# Shaping a nanobody against Rab11 family-interacting protein 3

An aspartate sits on a helix of human Rab11 family-interacting protein 3, with polar neighbours on one side and a largely hydrophobic stretch on the other. What should a nanobody offer such a surface? All structures and binding effects here are computed, and none is measured.

The target: GAASGAKSLFSTAFSESLAAEISSVSRDELMEAIQKQEEINFRLQDYIDRIIVAIMETNPSILEVK

The starting nanobody: EVQLVESGGGLVQPGGSLRLSCAASGYTVGDNLTGWYRQAPGKGREFVAAITVLGRTAYADSVKGRFTISRDNSKNTVYLQMNSLRAEDTAVYYCAASSPGGILFDYWGQGTQVTVSS

Predicted structure:
């Protein structure tokens, strides 16, 4: 009856809301991991870039392929 | 396949200016170390300028204050602005680039001639 239909609609709406919440949390976790990885990559690249400038200003032939 | 194509060379009077271009294909300019070298007749190849992945620049002492390296990622191109040119700047200018993630100049263009003469 009406009570049974209301439970069914409620269960469906709850399941969809829970699925959306789980998906949102999963996306947030992936975004955090990506941002952390990007910070590490930037710091490594910045270090490499600084080493390259130092090399080019002192002995640039080191970076030439023979 | 990475290809580097230089352009913009020519004959110019002392004190003049030229802008060289290095158009790249097969990679993204902002992801690679890119630079300019030059070779005058009877001399070895000489470093001129470089721009790193994060945009730091380096110059040979002989060109500091006169040459500027830059890039335009939207055109996948690196530039060398050469001002206050002197006879001793006469050379074939080569664009060179690393592999992505690399630090060695693995790829070289065919060169563009710059001649500074009265």
């Amino acid at each position: 009856g009406a009570a049974s239909g209301a439970k069914s609609l409620f269960s469906t709406a709850f399941s969809e809301s829970l699925a959306a919440e789980i998906s949102s949390v999963s996306r947030d976790e992936l975004m955090e991991a990506i941002q952390k990885q990007e910070e590490i990559n930037f710091r490594l690249q910045d270090y490499i870039d600084r080493i390259i400038v130092a090399i080019m200003e002192t002995n640039p032939s080191i970076l030439e392929v023979k | 396949e990475v290809q580097l194509v230089e352009s913009g060379g020519g004959l110019v009077q002392p004190g003049g200016s030229l802008r060289l271009s290095c158009a790249a294909s097969g990679y993204t300019v902002g992801d690679n170390l890119t630079g300019w070298y030059r070779q005058a007749p009877g001399k070895g190849r000489e470093f001129v300028a470089a721009i790193t992945v994060l945009g730091r620049t380096a110059y040979a002492d002989s060109v500091k204050g006169r040459f500027t390296i830059s890039r335009d990622n939207s055109k996948n191109t690196v530039y060398l602005q050469m001002n206050s040119l002197r006879a001793e700047d006469t050379a074939v200018y080569y664009c060179a680039a690393s592999s992505p993630g690399g630090i060695l100049f693995d790829y070289w263009g065919q060169g563009t001639q710059v001649t500074v003469s009265s």

Numbering runs sequentially along each chain, without an antibody scheme. Our aspartate is target Asp49. The nanobody's CDR2 loop lies against it, while CDR3 reaches target Leu63 and Val65. Every change is in the nanobody, and each mutant is built from and compared with the reference, the best design so far.

## Arg56 to Tyr, Ser99 to Pro, Phe105 to Trp, Asp106 to Ala

In CDR2, Arg56 forms a salt bridge with target Asp46 but lies near the like-charged target Arg50. In CDR3, Phe105 packs against target Met56 and Leu63, Asp106 grazes target Val65, and Ser99 has no lasting contact. Gain, loss, or wash?

A predicted gain. Tyr56 hydrogen-bonds to both target Asp46 and Arg50, and Trp105 extends to target Glu64 while keeping the backbone bond to target Leu63. Relieved repulsion or the larger ring may help, but neither is isolated. All four changes enter the reference.

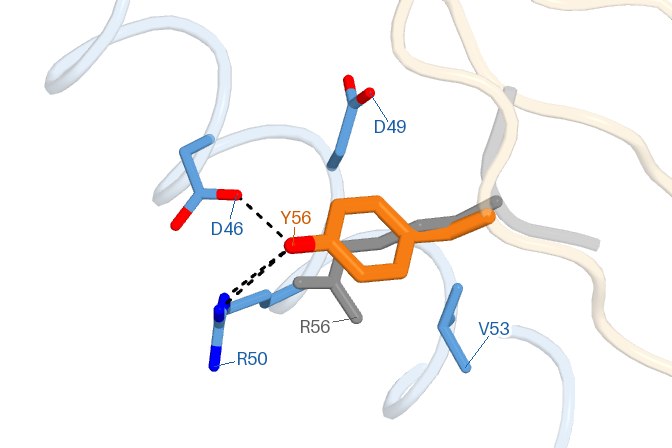
Arg56 to Tyr beside target Asp46, Asp49 and Arg50, with the old side chain gray, the new one orange and the target blue. Each close-up shows one of several predicted models, with close polar atoms joined by dashes; the text follows the consensus of the predictions, so the two can differ.

## Leu33 to Ala, Leu54 to Ile, Tyr59 to His, Ile103 to Phe

Leu33, in CDR1, touches target Ile52, and Ile103 touches target Ile52 and Leu63. Leu54 nestles among target Phe42, Gln45, Asp46 and Asp49, while Tyr59's backbone bonds to target Glu57. Might this mutant bind more poorly?

Yes, far poorer binding is expected. No reliable bound arrangement emerges, so there are no new contacts to read. Disturbed hydrophobic packing is plausible, and the reference stands.

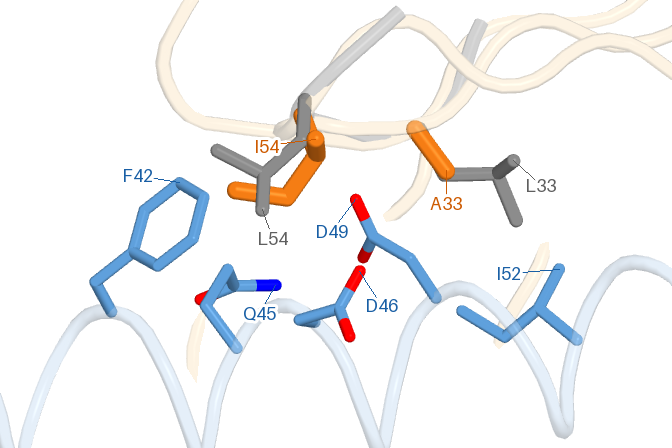
Leu54 to Ile and Leu33 to Ala, with target Phe42, Asp49 and Ile52.

## Thr34 to Val, Thr57 to Ile

Thr34 has no regular partner on the target, and Thr57 only brushes target Val53 and Glu57. Good idea or bad?

Neither, really: predicted binding holds steady. The new side chains stay just as peripheral, and nanobody Ala58 and Tyr59 let go of target Glu57 at no evident cost. Neither change is kept.

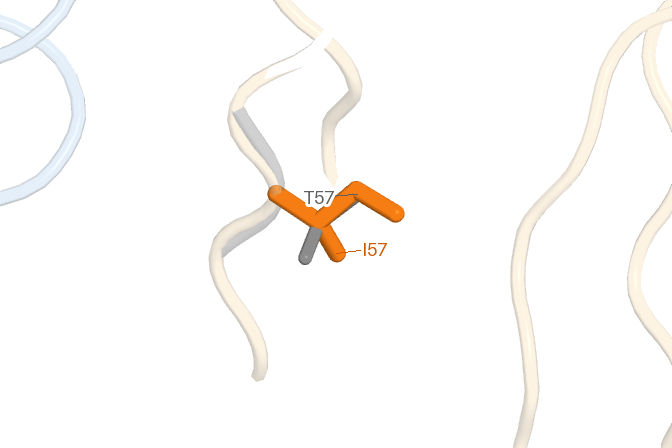
Thr57 to Ile, with no target residue near enough to draw.

## Leu33 to Ala, Thr52 to Ser, Leu54 to Val, Thr57 to Asn

Thr52 hydrogen-bonds to target Asp49 and, like Leu33, packs against target Ile52. Leu54 lies against target Phe42, and Thr57 is marginal. Do we gain, lose, or break even?

We lose heavily in the prediction, and the model cannot place the nanobody with confidence. Three contacting side chains shrink together, probably leaving too little to grip the helix. We keep the reference.

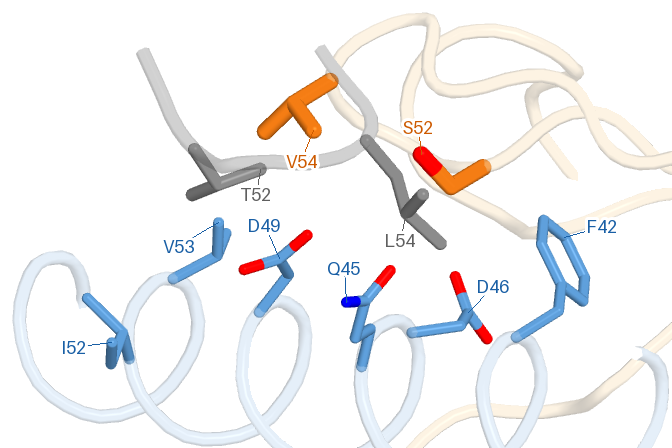
Leu54 to Val and Thr52 to Ser, with target Phe42, Asp49 and Ile52.

## Thr52 to Asn, Val53 to Lys, Leu54 to Ser, Ile103 to Trp

Nanobody Thr52, Val53 and Leu54 all hydrogen-bond to target Asp49, the latter two through their backbones. Ile103 rests on target Ile52 and Leu63. Should we expect weaker binding?

Yes, much weaker, with no dependable model of the complex. Polar replacements may strip CDR2 of the packing that supports those bonds, though the bulky tryptophan could also contribute. The mutant is dropped.

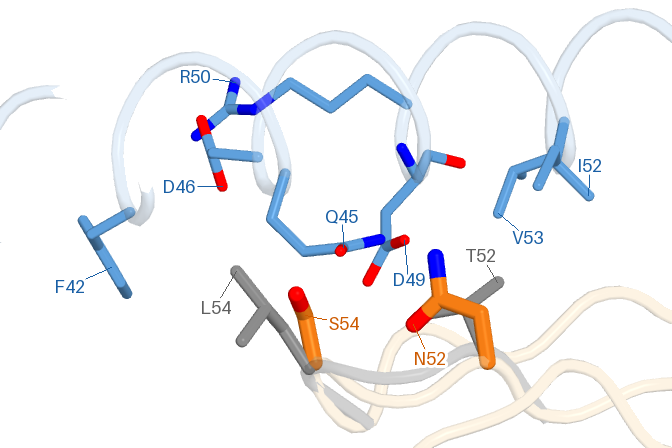
Leu54 to Ser and Thr52 to Asn, overlaid on the reference pose near target Phe42, Asp49 and Ile52.

## Tyr56 to Arg, Pro99 to Ser, Trp105 to Phe, Ala106 to Gln

Tyr56 bonds to target Asp46 and Arg50, and Trp105 covers target Met56, Leu63 and Glu64. Pro99 has no steady contact, and Ala106 skims target Val65. Is this a good idea?

A bad one; predicted binding drops. Gln106 now packs against target Val65, but Arg56 again faces target Arg50 and Phe105 falls short of target Glu64. Three starting residues return together, so we cannot say which matters. The reference stays.

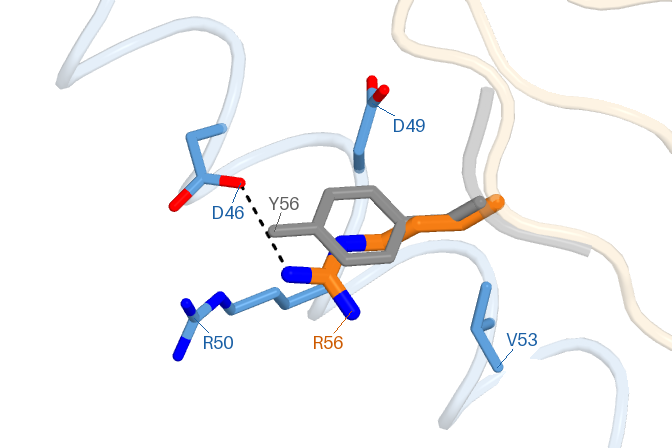
Tyr56 to Arg beside target Asp46, Asp49 and Arg50.

## Leu33 to Phe, Tyr56 to Lys, Tyr59 to Lys, Ile103 to Ser

Leu33 and Ile103 share target Ile52, with Ile103 also on target Leu63. Tyr56 bridges target Asp46 and Arg50, and Tyr59's backbone meets target Glu57. Gain, loss, or wash?

A large predicted loss, so the reference stays. Phe33 adds target Ile48, Lys59 keeps the backbone bond, and Lys56 pairs with target Asp46 while sitting near target Arg50. Ser103, however, loses steady contact, and nanobody Trp105 loses both its packing and its bond with target Leu63. That loosening of CDR3 is a likely cause.

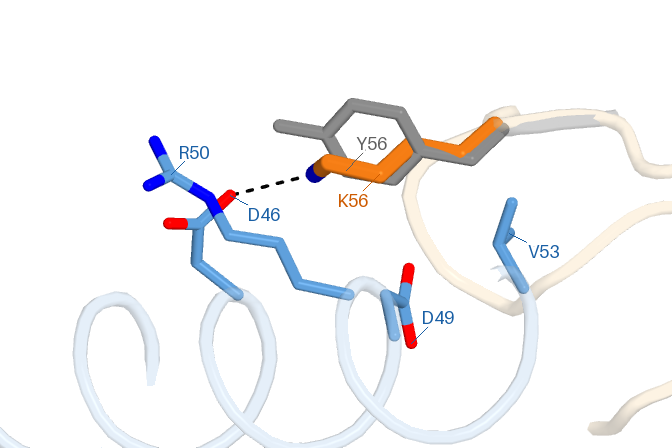
Tyr56 to Lys beside target Asp46, Asp49 and Arg50.

## Ala58 to Val, Tyr59 to Trp

Ala58 fits against target Val53 and Glu57, and Tyr59 bonds to that glutamate through its backbone. Might larger residues weaken binding?

Yes, poorer binding is expected. Val58 adds target Met56, but Trp59 has no lasting contact. Two framework interactions also vanish: Tyr37's hydrogen bond to target Glu64 and Lys64's salt bridge with target Glu57. Perhaps the bulk shifts how the nanobody sits. Both changes are discarded.

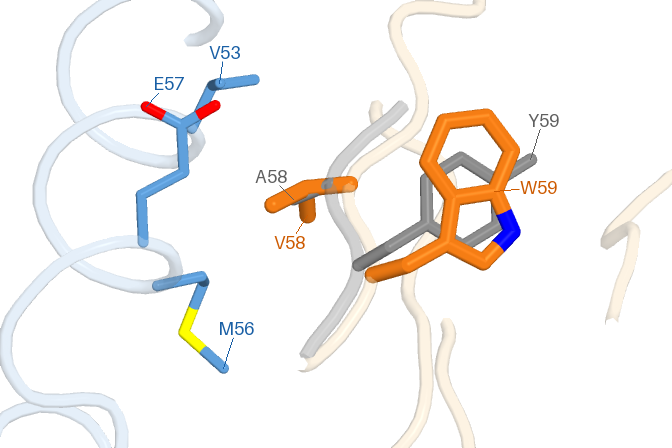
Ala58 to Val and Tyr59 to Trp, with target Val53, Met56 and Glu57.

## Thr52 to Ser, Leu54 to Val

Thr52 touches target Asp49 and Ile52, and Leu54 spans target Phe42 to Asp49. Each gives up just one carbon. Good idea or bad?

Very bad, by the prediction, and no trustworthy complex forms. This pair is thus enough for a collapse, even with nanobody Leu33 intact. Serine keeps a hydroxyl, which suggests that shape matters here as well as hydrogen bonding. The reference is unchanged.

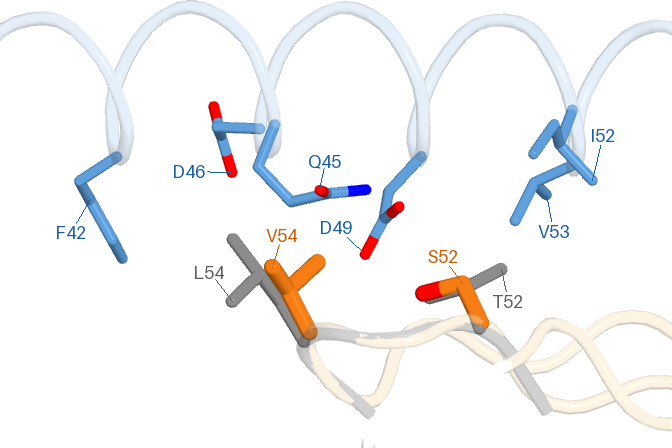
Leu54 to Val and Thr52 to Ser, superimposed on the reference pose by target Phe42, Asp49 and Ile52.

## Val53 to Arg, Trp105 to Phe

Nanobody Val53 packs against target Gln45 and bonds to target Asp49, while Trp105 lies over target Met56, Leu63 and Glu64. Gain, loss, or neither?

A predicted loss. Arg53 gains a hydrogen bond to target Gln45 but gives up the backbone bond to target Asp49. Phe105 adds a backbone bond to target Val65 but leaves target Glu64. Either trade could be responsible, and neither is kept.

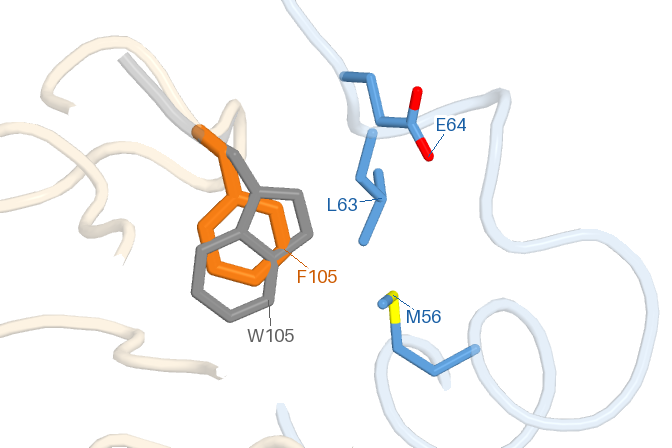
Trp105 to Phe, with target Met56, Leu63 and Glu64.

## Val53 to Leu, Leu54 to Ile

Both nanobody residues touch target Gln45 and offer backbone bonds to target Asp49, and Leu54 also reaches target Phe42 and Asp46. Could such conservative changes hurt?

Yes, far poorer binding is predicted. The local contacts survive, yet nanobody Ile103 leaves target Ile52 and Leu63, and Trp105 loses its backbone bond to target Leu63. A reshaped CDR2 may tilt the nanobody enough to loosen CDR3. The reference holds.

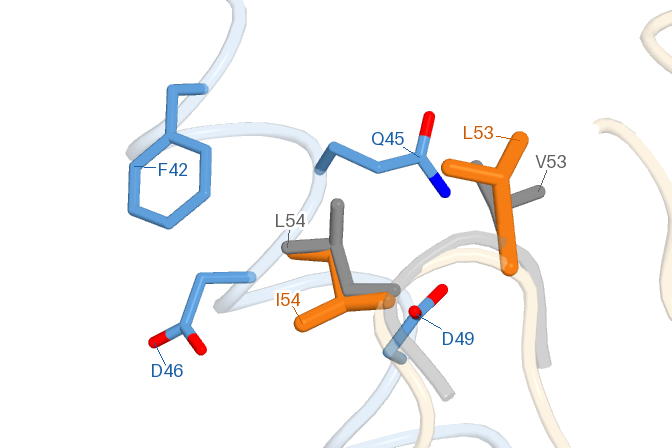
Leu54 to Ile and Val53 to Leu, with target Phe42, Gln45, Asp46 and Asp49.

## Leu54 to Met, Thr57 to Asn, Tyr59 to Leu, Leu104 to Ala

Leu54 sits by target Phe42, Thr57 is peripheral, and Tyr59's backbone holds target Glu57. In CDR3, Leu104 packs against target Leu63 and Val65. Is this a wise move?

No; predicted binding falls. Met54, Asn57 and Leu59 preserve their predecessors' contacts, but Ala104 hardly reaches either partner. The lost hydrophobic cover is the most visible explanation, though it is not isolated. We stay with the reference.

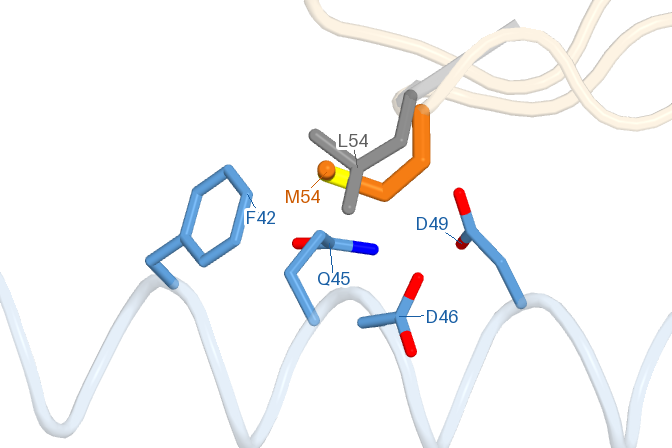
Leu54 to Met among target Phe42, Gln45, Asp46 and Asp49.

## Thr52 to Trp, Tyr56 to Asp, Leu104 to Tyr, Trp105 to Ile

Thr52 and Tyr56 both lie against target Asp49, while Leu104 and Trp105 share target Leu63. Gain, loss, or wash?

A severe predicted loss, with no convincing placement on the target. Tryptophan probably crowds threonine's spot, and Asp56 would bring negative charge toward target Asp46 and Asp49. CDR3 is altered too, so the cause stays open. Nothing carries forward.

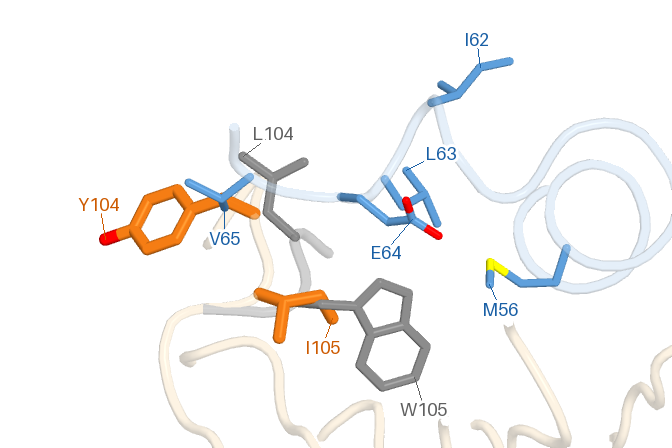
Trp105 to Ile and Leu104 to Tyr, laid over the reference pose near target Met56, Leu63 and Val65.

## Val53 to His, Tyr56 to Gln, Ile103 to Tyr, Leu104 to Tyr

Nanobody Val53 touches target Gln45, Tyr56 bonds to target Asp46 and Arg50, and Ile103 and Leu104 both contact target Leu63. Might binding suffer?

Yes, it is expected to weaken. His53 keeps valine's contacts, Gln56 bonds only to target Asp46, and Tyr103 finds target Gln45 and Ile48. Both new tyrosines miss target Leu63, which may outweigh those additions. The reference remains.

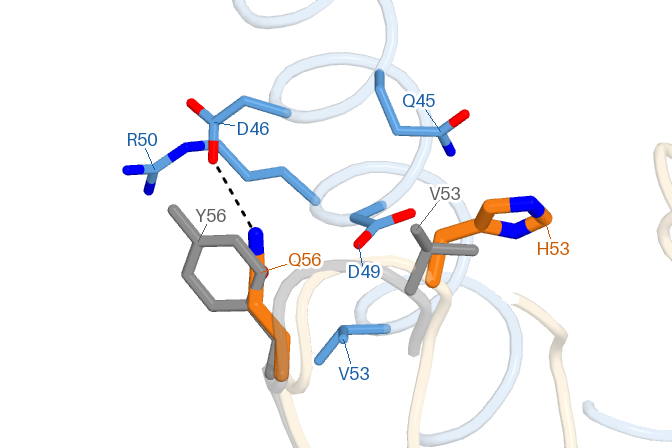
Tyr56 to Gln and Val53 to His, with target Gln45, Asp46, Asp49 and Arg50.

## Leu33 to Phe, Ser98 to Pro

Leu33 packs against target Ile52, while Ser98, in CDR3, has no steady contact. Good idea or bad?

Good idea; predicted affinity rises. Phe33 still meets target Ile52, nanobody Ile103 leaves that residue, and Pro98 stays off the target, so the contacts do not explain the gain. The ring may fit more snugly, or proline may stiffen the loop. Both changes join the reference.

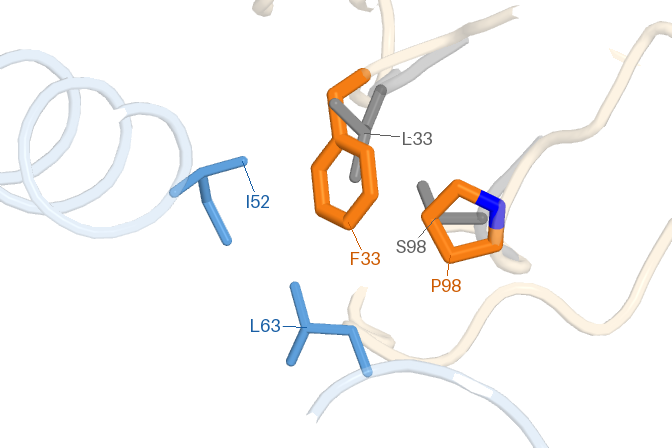
Leu33 to Phe and Ser98 to Pro, with target Ile52 and Leu63.

## Thr34 to Val, Tyr56 to Arg

Thr34 makes no lasting contact, and Tyr56 hydrogen-bonds to target Asp46 and Arg50. Gain, loss, or wash?

A predicted wash. Val34 stays off the target, and Arg56 regains the salt bridge to target Asp46, perhaps offsetting repulsion from target Arg50. This cautions against crediting tyrosine alone for the earlier gain. The reference is retained.

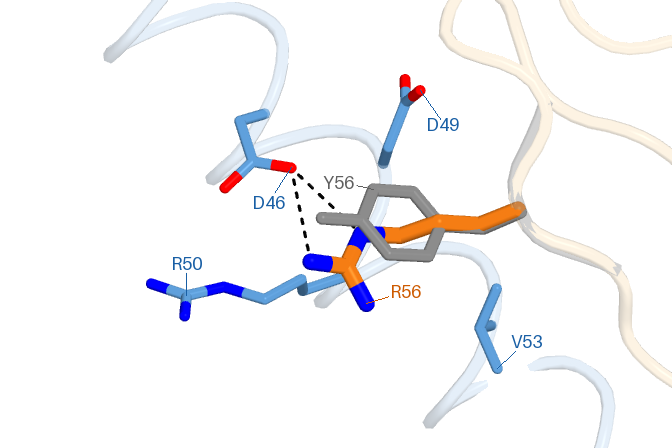
Tyr56 to Arg, with target Asp46, Asp49 and Arg50.

## What does this target want?

The best design carries Leu33 to Phe, Arg56 to Tyr, Ser98 to Pro, Ser99 to Pro, Phe105 to Trp and Asp106 to Ala. It is predicted to bind far better than the start, with moderate confidence in the modelled interface.

Its sequence: EVQLVESGGGLVQPGGSLRLSCAASGYTVGDNFTGWYRQAPGKGREFVAAITVLGYTAYADSVKGRFTISRDNSKNTVYLQMNSLRAEDTAVYYCAAPPPGGILWAYWGQGTQVTVSS

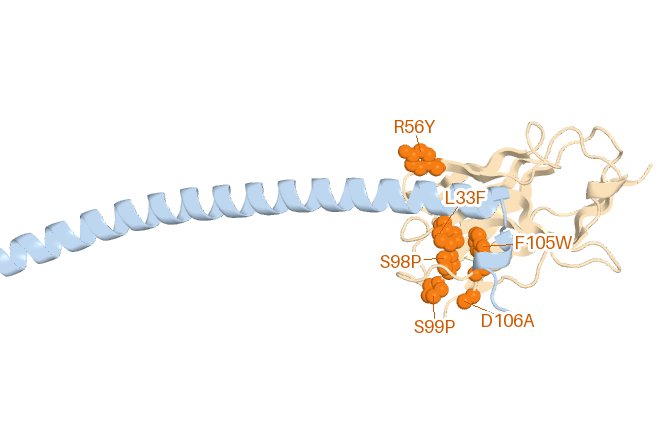
The final complex, with the target pale blue, the nanobody pale orange and the changed side chains as orange spheres.

The predictions favor a grip in two places. Around target Asp49, they favor nanobody Thr52, Val53 and Leu54, which combine hydrogen bonds with close packing. Every mutant altering that trio fares worse, although none changes just one residue. Position 56 suits a side chain that can bond to target Asp46, with tyrosine and arginine appearing comparable.

Around target Leu63, they favor aliphatic Ile103 and Leu104 and a large aromatic at 105 with its backbone bond intact. Between these sites, nanobody Phe33 covers target Ile52, and framework Phe47 covers target Met56 and Pro60. The CDR3 prolines accompany predicted gains without steady target contact.

The predictions argue against shrinking or reshaping the CDR2 trio, enlarging positions 58 and 59 together, and trading the packing on target Leu63 for contacts elsewhere.